Q: The target is 2,3-dihydroxy-2,3-dihydro-p-cumate dehydrogenase: MNTSPMNKPVAIVTGGAQGIGLGLTRALLGAGYAVAMFDLNGEAMDRLVAEAGAQADSLMGVKVDVTAAEQVSAAVAQVAERWKTPDLLVNNAGLTRDKRLVNMSEADWDLVLDVNLKSQFLCAKAVVPGMVEQGFGRIVNISSRAWLGGFGQANYSAAKGGVISLTRTLAIELARHGITANAIAPGAIDTPILAPLSEEQRAKIMATIPVGRIGKPEDIAHAVLMFADPKASYITGQTLYVCGGRSLSSPSA

The starting minibinder, 65 residues long, is: GLTPEERKAHVNAIVDYAIEFEDMQDITENYDGEPFESLYDYANSYNEDDLVAYAEYAERKLAAR

A model of the two together, with the target as the first chain:
């Protein structure tokens, strides 16, 4: 059976099959979006679609190297053919290769800049023509508080700072077309990586967070949904720390 | 190289620092593979001289707080 979600808003989530990206995928599905995951892990995406139940017709996986311009263009076209021009792009794909500057290879430098920064440019470049034609678009770029600097993170910090600058230029250029572009810098988010921590260690994380709890992917998703709302047309070019207030209590890196 | 005990002490200092000062995004992201399974695995991903340097930095930041 061919079910069309043309009456649903359409989102692309890069890195949407794991981590924060999977949480965003699930939250967007729950909010009534049709969601296309751009990810390298085809098996994970196939399982997610197979397990989606009533939402299966509103979820698709596209195996995409987001650093490859032709693959990104083809993937965006596939989403538009299946459903329609995307309304929301969430640029979430990322990775780390942390090393001190003196030990950082050019290969690790290039990889981190390609995945964390260039991919956001490529995906935006691919969706914008359709968004311009429809007179509506929302771009949400996932940055990090590490854009302020972090030990061993010359590549990561440069990429995540570049995301903020890129977001501001997209906001300037695209505003006249009904498109907003904003960035999110997540705080401490509870994912399986924190499960091995002791209760004492978790309490130490919580003590640094004014709202008194570790965040969840759903906390990031709330900010994404706010930026994506058609009524949020006056919010553009902004970087929002979604961190429970940790940015105000955080020592410098 | 480091003894197992020395490595463990350095790893613990980095984890203590990460708990206090780092957000989790940089250890839950690995677009081209699997994310780190723990903060301890992240700290152990550093080569030996970077591990020592990071642990020294971490200890100074923790002491200054």
């Amino acid at each position: 059976m061919n079910t069309s979600p043309m009456n649903k808003p359409v989102a692309i989530v890069t890195g949407g099959a794991q981590g924060i990206g999977l949480g965003l995928t699930r939250a967007l599905l729950g909010a009534g979006y049709a969601v296309a995951m751009f990810d390298l892990n085809g098996e994970a995406m196939d399982r997610l679609v197979a397990e989606a139940g009533a939402q299966a017709d509103s979820l698709m996986g596209v195996k995409v190297d987001v650093t490859a311009a032709e693959q990104v263009s083809a993937a965006v076209a596939q989403v538009a053919e299946r459903w329609k021009t995307p309304d929301l792009l969430v640029n979430n794909a990322g990775l780390t290769r942390d090393k001190r500057l003196v030990n950082m290879s050019e290969a690790d430098w290039d990889l981190v800049l390609d995945v964390n920064l260039k991919s956001q440019f490529l995906c935006a470049k691919a969706v914008v023509p359709g968004m311009v034609e429809q007179g509506f678009g929302r771009i949400v770029n996932i940055s990090s508080r590490a854009w302020l600097g972090g030990f061993g993170q010359a590549n990561y910090s440069a990429a995540k700072g570049g995301v903020i600058s890129l977001t501001r230029t997209l906001a300037i250029e695209l505003a006249r077309h009904g498109i907003t572009a904003n960035a999110i810098a997540p705080g401490a988010i509870d994912t399986p990586i924190l499960a091995p921590l002791s209760e004492e260690q978790r309490a130490k994380i919580m003590a640094t967070i004014p709202v008194g709890r570790i965040g969840k992917p759903e906390d990031i998703a709330h900010a994404v949904l706010m930026f994506a709302d058609p009524k949020a047309s006056y919010i553009t070019g902004q970087t929002l720390y979604v961190c429970g207030g940790r940015s105000l209590s955080s020592p410098s890196a | 190289g480091l003894t197992p005990e020395e490595r463990k002490a350095h790893v613990n200092a980095i984890v203590d620092y990460a708990i206090e000062f780092e957000d989790m995004q940089d250890i839950t992201e690995n677009y081209d593979g699997e994310p780190f399974e723990s903060l301890y695995d992240y700290a152990n991903s550093y080569n030996e001289d970077d591990l020592v340097a990071y642990a020294e930095y971490a200890e100074r930041k923790l002491a200054a707080r």

Where do they meet?

A: The binder's long loop, between its first and second helices, runs through a site that mixes basic target residues (R97, R145, R246) with hydrophobic ones (I193, L194, L197). Those helices also touch the target, and the third lies against target R100, N103 and F151. All structures and outcomes here are computed predictions, with no experiment behind them.

Q: What does the binder mutation E22→M do?

A: The mutant ranks about the same, so the start remains the running best. This loop position hydrogen-bonds to target R246 through its backbone, which methionine does as well as glutamate. Elsewhere, binder D23 gains a hydrogen bond to the backbone of target A188, while binder N30 loses one to target R97.

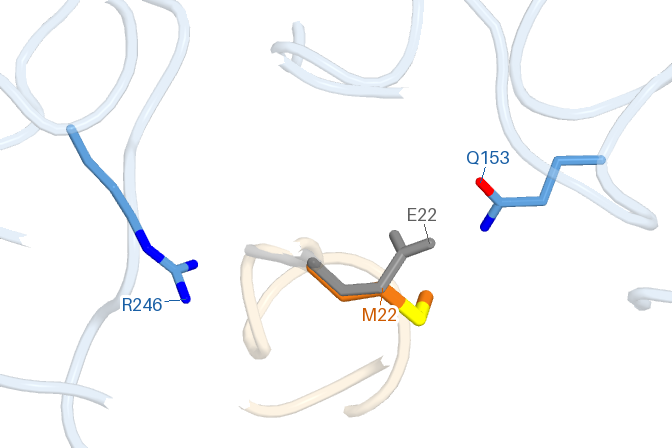
E22→M, with the old side chain in gray, the new one in orange, and target Q153 and R246 in blue. These views use one predicted model apiece and draw its polar contacts as dashes; a bond that most other predictions lack is treated as absent in the text.

Q: What about F36→L + D50→N?

A: It is a far poorer predicted binder, with no reliable placement on the target. Binder F36, in the loop, only grazes target T96 and I193, whereas D50, on the third helix, forms a salt bridge with target R100 and hydrogen-bonds to target N103. Losing that charge is a plausible cause, though the mutations are not separated.

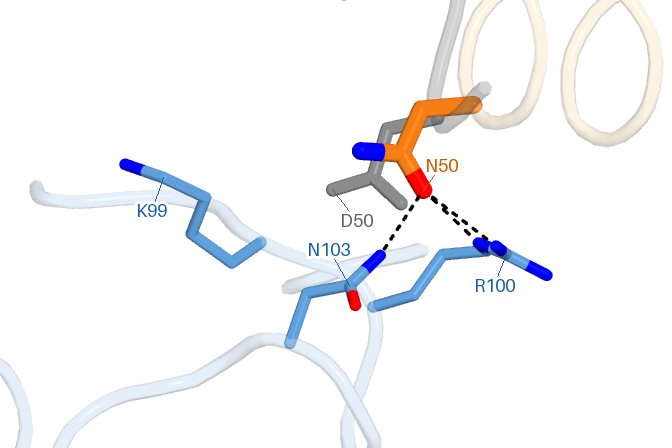
D50→N beside target K99, R100 and N103.

Q: And S38→R?

A: By the model, this mutant is far less likely to bind. The binder's serine, just before the second helix, rests against target P196; with arginine, no dependable complex emerges. A long, positive side chain may fit poorly there, but there are no new contacts to confirm that.

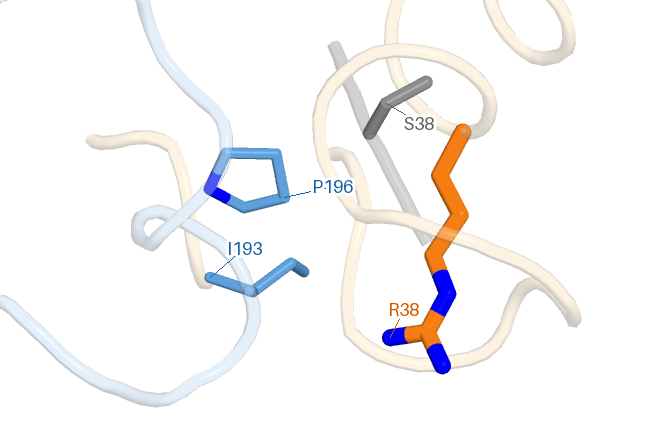
S38→R with target I193 and P196.

Q: How does Y31→L + Y46→Q + D50→Q fare?

A: It ranks far worse. Binder Y31 fills a pocket lined by target G15, D39, L40, V66, A93 and V115, and hydrogen-bonds to the target backbone. Leucine lies against target R97 instead. Binder Q46 hardly reaches target D98, which the tyrosine leans on, and Q50 trades the bonds to target R100 and N103 for contact with K99. Any of these losses could contribute.

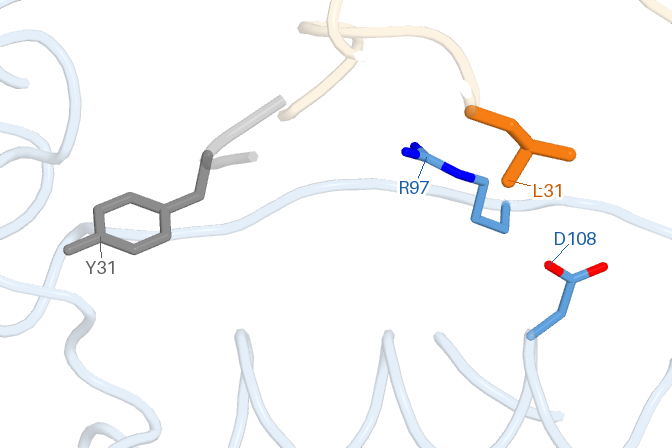
Y31→L near target R97 and D108, with the old binder overlaid on the new pose.

Q: What happens with E22→P + K61→I?

A: The pair is predicted to destabilize the complex. Proline touches target A188 and R246, but the backbone hydrogen bond to R246 disappears, as do that arginine's bonds with binder I19 and D23. The rigid ring may distort the start of the loop. On the third helix, isoleucine cannot replace the lysine's hydrogen bond to the backbone of target S252.

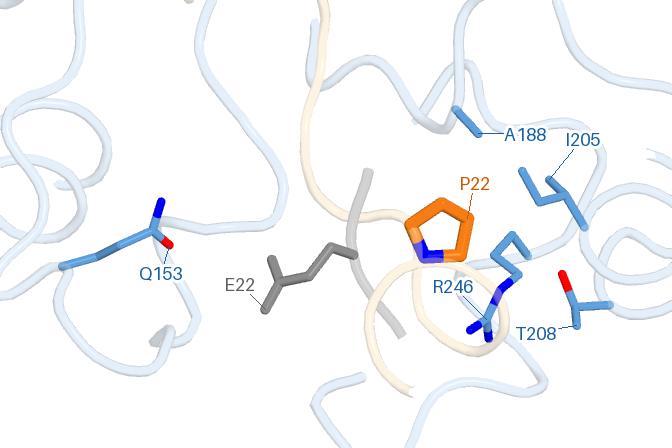
E22→P among target A188, I205, T208 and R246.

Q: And Y42→L + D50→N + K61→G?

A: This is expected to reduce affinity sharply, and the binder's position becomes uncertain. The mutations remove the second-helix hydroxyl that bonds to target D98, the charge that pairs with target R100, and the side chain that reaches target S252. Glycine may also loosen the third helix. D50→N is again a suspect, but again has company.

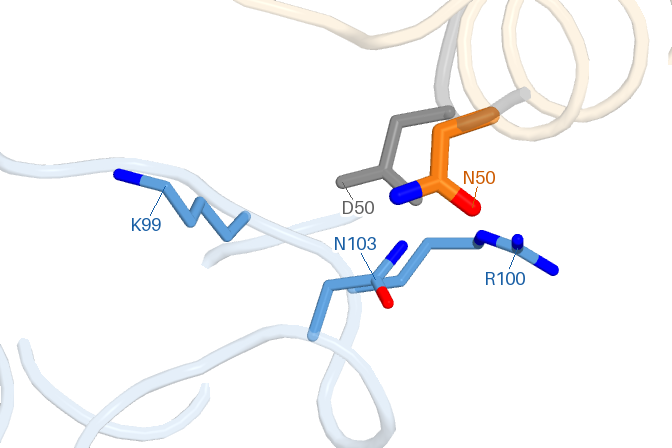
D50→N with target K99, R100 and N103, the mutant superimposed on the earlier pose.

Q: What comes of M24→R + G33→L + Y42→K?

A: It is a poorer predicted binder. Binder residue 24 leaves hydrophobic target L194 for D98, Q153 and Y156. Binder K42 also pairs with target D98, and binder L33 reaches target L40 and N41. The pose shifts, however, and binder F21, Q25 and D26 lose their packing, so the new salt bridges may come at the expense of the overall fit.

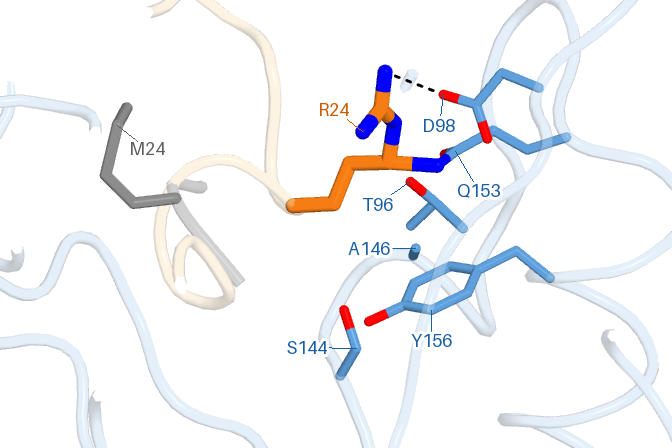
M24→R with target D98, Q153 and Y156, the old binder overlaid on the new pose.

Q: How about E22→M + Y54→F?

A: This mutant ranks better and becomes the running best. Binder M22 keeps the backbone bond to target R246, and F54, on the third helix, meets target F151 as tyrosine does. Since E22→M alone is neutral, the gain probably involves F54, perhaps because a less polar ring suits its aromatic neighbor. The contacts do not explain it: the only change is binder F21 leaving target P251.

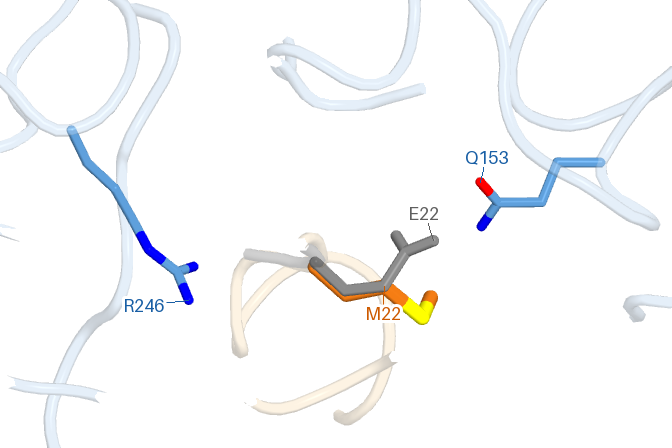
E22→M alongside target Q153 and R246.

Q: From there, what does G33→L do alone?

A: It is predicted to stabilize the complex and is carried forward. The binder's glycine merely brushes target Q18, while leucine settles against target L40 and N41. Binder Q25, D26 and N30 also gain backbone hydrogen bonds to target Y156, Q153 and Q18, respectively, suggesting that the added packing helps seat the loop.

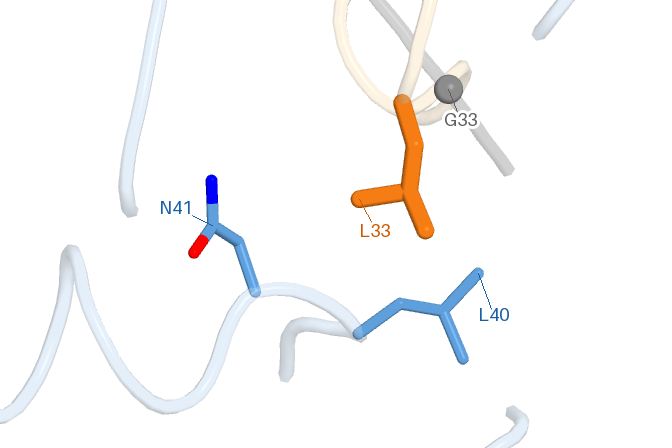
G33→L with target L40 and N41.

Q: And Y31→D?

A: It ranks far worse than the running best. Aspartate abandons the tyrosine's largely hydrophobic pocket for a salt bridge with target K99, close to the like charge of target D108. Binder Q25 and D26 lose their new backbone bonds, and T28 leaves target I193. Binder E29 gains a salt bridge to target R97, which apparently does not compensate.

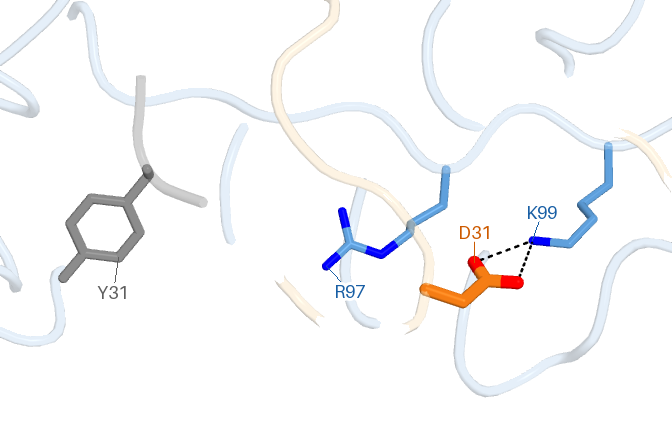
Y31→D near target R97 and K99, with the old binder superimposed on the new pose.

Q: What about D26→E + T28→S + Y31→E?

A: The model makes it much less likely to bind. Binder E31 likewise sits outside the pocket, by target K99 and D108. Binder E26 keeps a hydrogen bond to target S144 but loses Q153 and Y156, while binder residue 28 moves from target I193 to L95 and T96. The vacated pocket may matter, but its share cannot be isolated.

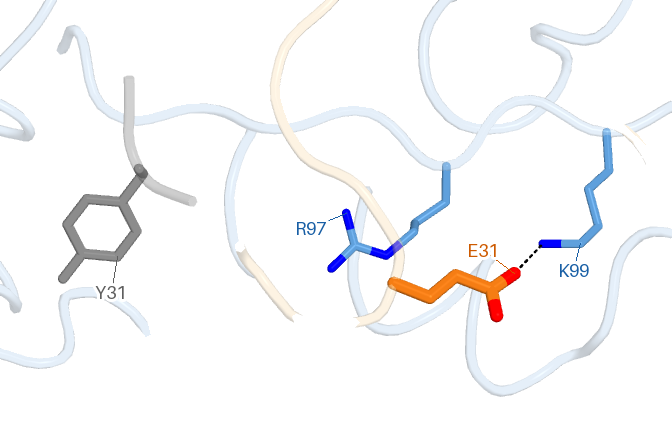
Y31→E near target R97 and K99, with the old binder overlaid on the new pose.

Q: How does N30→Q + D32→Y + L39→V compare?

A: It is a much poorer predicted binder. Binder N30 hydrogen-bonds to target Q18, N92 and G94, whereas the longer glutamine bonds to target T96. Binder Y32 finds hydrophobic contacts, including target L95 and L111, but gives up the salt bridge to target R97. On the second helix, the shorter valine scarcely reaches target I193 and L197. The new packing seems too little to offset these losses.

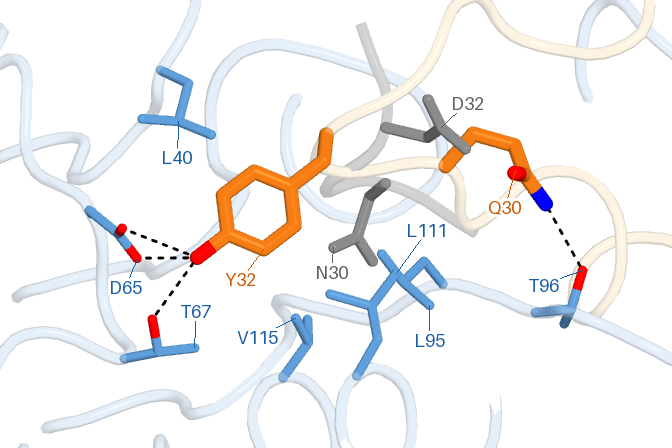
N30→Q + D32→Y with target L40, L95, T96, L111 and V115, the old binder overlaid on the new pose.

Q: And Y31→F + D32→L + Y57→A?

A: These are predicted to destabilize the complex greatly. Binder F31 stays in the pocket but lacks the hydroxyl that bonds to the backbone of target V64 and V66. Binder L32 exchanges the salt bridge with target R97 for packing against target L40 and L95. Binder A57 still touches target F151, with a much smaller side chain. Lost polar bonds and lost aromatic surface are both plausible causes.

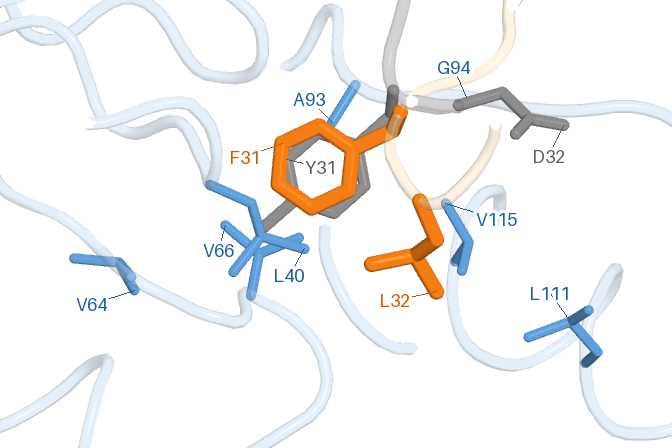
Y31→F + D32→L among target L40, V64, V66, A93 and V115.

Q: What does Y31→D + L33→G + Y46→F give?

A: It is expected to enhance affinity and becomes the running best. Binder D31 again pairs with target K99 near D108, G33 gives up target L40 and N41, and F46 keeps contact with target D98. The pose shifts: binder D26 loses its bond to target S144 but now nestles against target G94 and L95 and bonds backbone to backbone with T96.

Y31→D alone ranks far worse, so its effect depends on the accompanying mutations. Glycine's flexibility may let the loop resettle once the pocket is empty, though a contribution from F46 cannot be excluded.

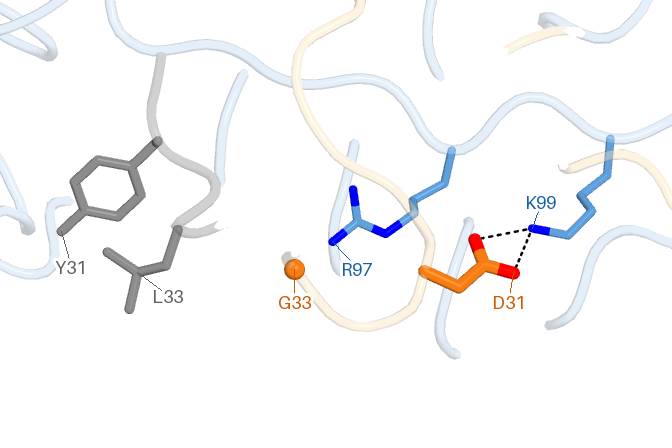
Y31→D + L33→G near target R97 and K99, with the old binder superimposed on the new pose.

Q: What happens with D23→Y + D26→M?

A: The mutant ranks far worse. Binder D23 forms salt bridges with target R145 and R246, while tyrosine only leans on R145. Binder D26 pairs with target K160 and hydrogen-bonds to T96 and Y156, while methionine retains only packing against target G94 and Y156. This basic region appears to favor carboxylates over neutral bulk.

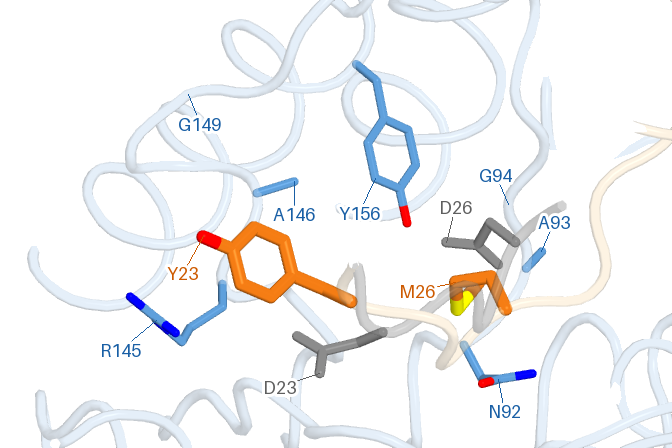
D23→Y + D26→M with target G94, R145 and Y156.

Q: And D23→S + L39→F?

A: It is far less likely to bind, by the model. Short and uncharged, binder S23 loses target R145 and R246 and only skims target S144, P186 and G187. Binder F39 touches target I193 as leucine does, which makes the missing aspartate the likelier cause without proving it.

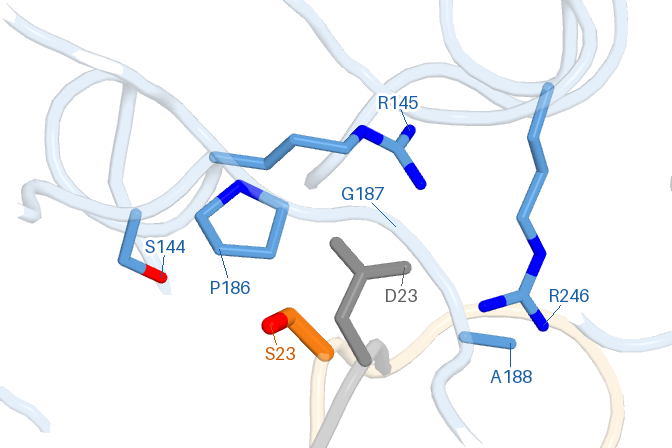
D23→S among target S144, R145, G187 and R246.

Q: Which design is best overall?

A: The one carrying E22→M + Y31→D + Y46→F + Y54→F, with glycine restored at position 33. It ranks far better than the start, and its interface is predicted with confidence.

Its sequence is: GLTPEERKAHVNAIVDYAIEFMDMQDITENDDGEPFESLYDYANSFNEDDLVAFAEYAERKLAAR

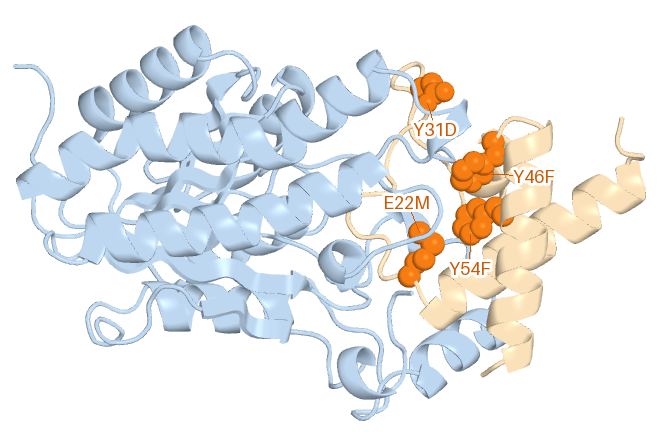
The final complex, with the target in pale blue, the binder in pale orange, and side chains that differ from the start as orange spheres.

Q: What does this target want from a binder?

A: The predictions favor short acidic side chains facing its basic ones: binder D23 at target R145 and R246, binder D26 at target K160, and binder D50 at target R100. Every mutant replacing one of these aspartates ranks far worse, though each carries other mutations too.

Around them, the favored design places hydrophobic binder M24, I27 and L39 on target I193 and L194, aromatic F54 and Y57 on target F151, and the hydrogen-bonding Y42 at target D98. Binder position 31 depends on context: tyrosine in the pocket is favored alongside L33, while aspartate at target K99 does well with G33 and F46.

The predictions argue against arginine in place of the binder's small S38 and, less certainly, against proline at position 22. They also favor judging the loop as a whole, since a new salt bridge or hydrophobic contact can come with larger losses nearby.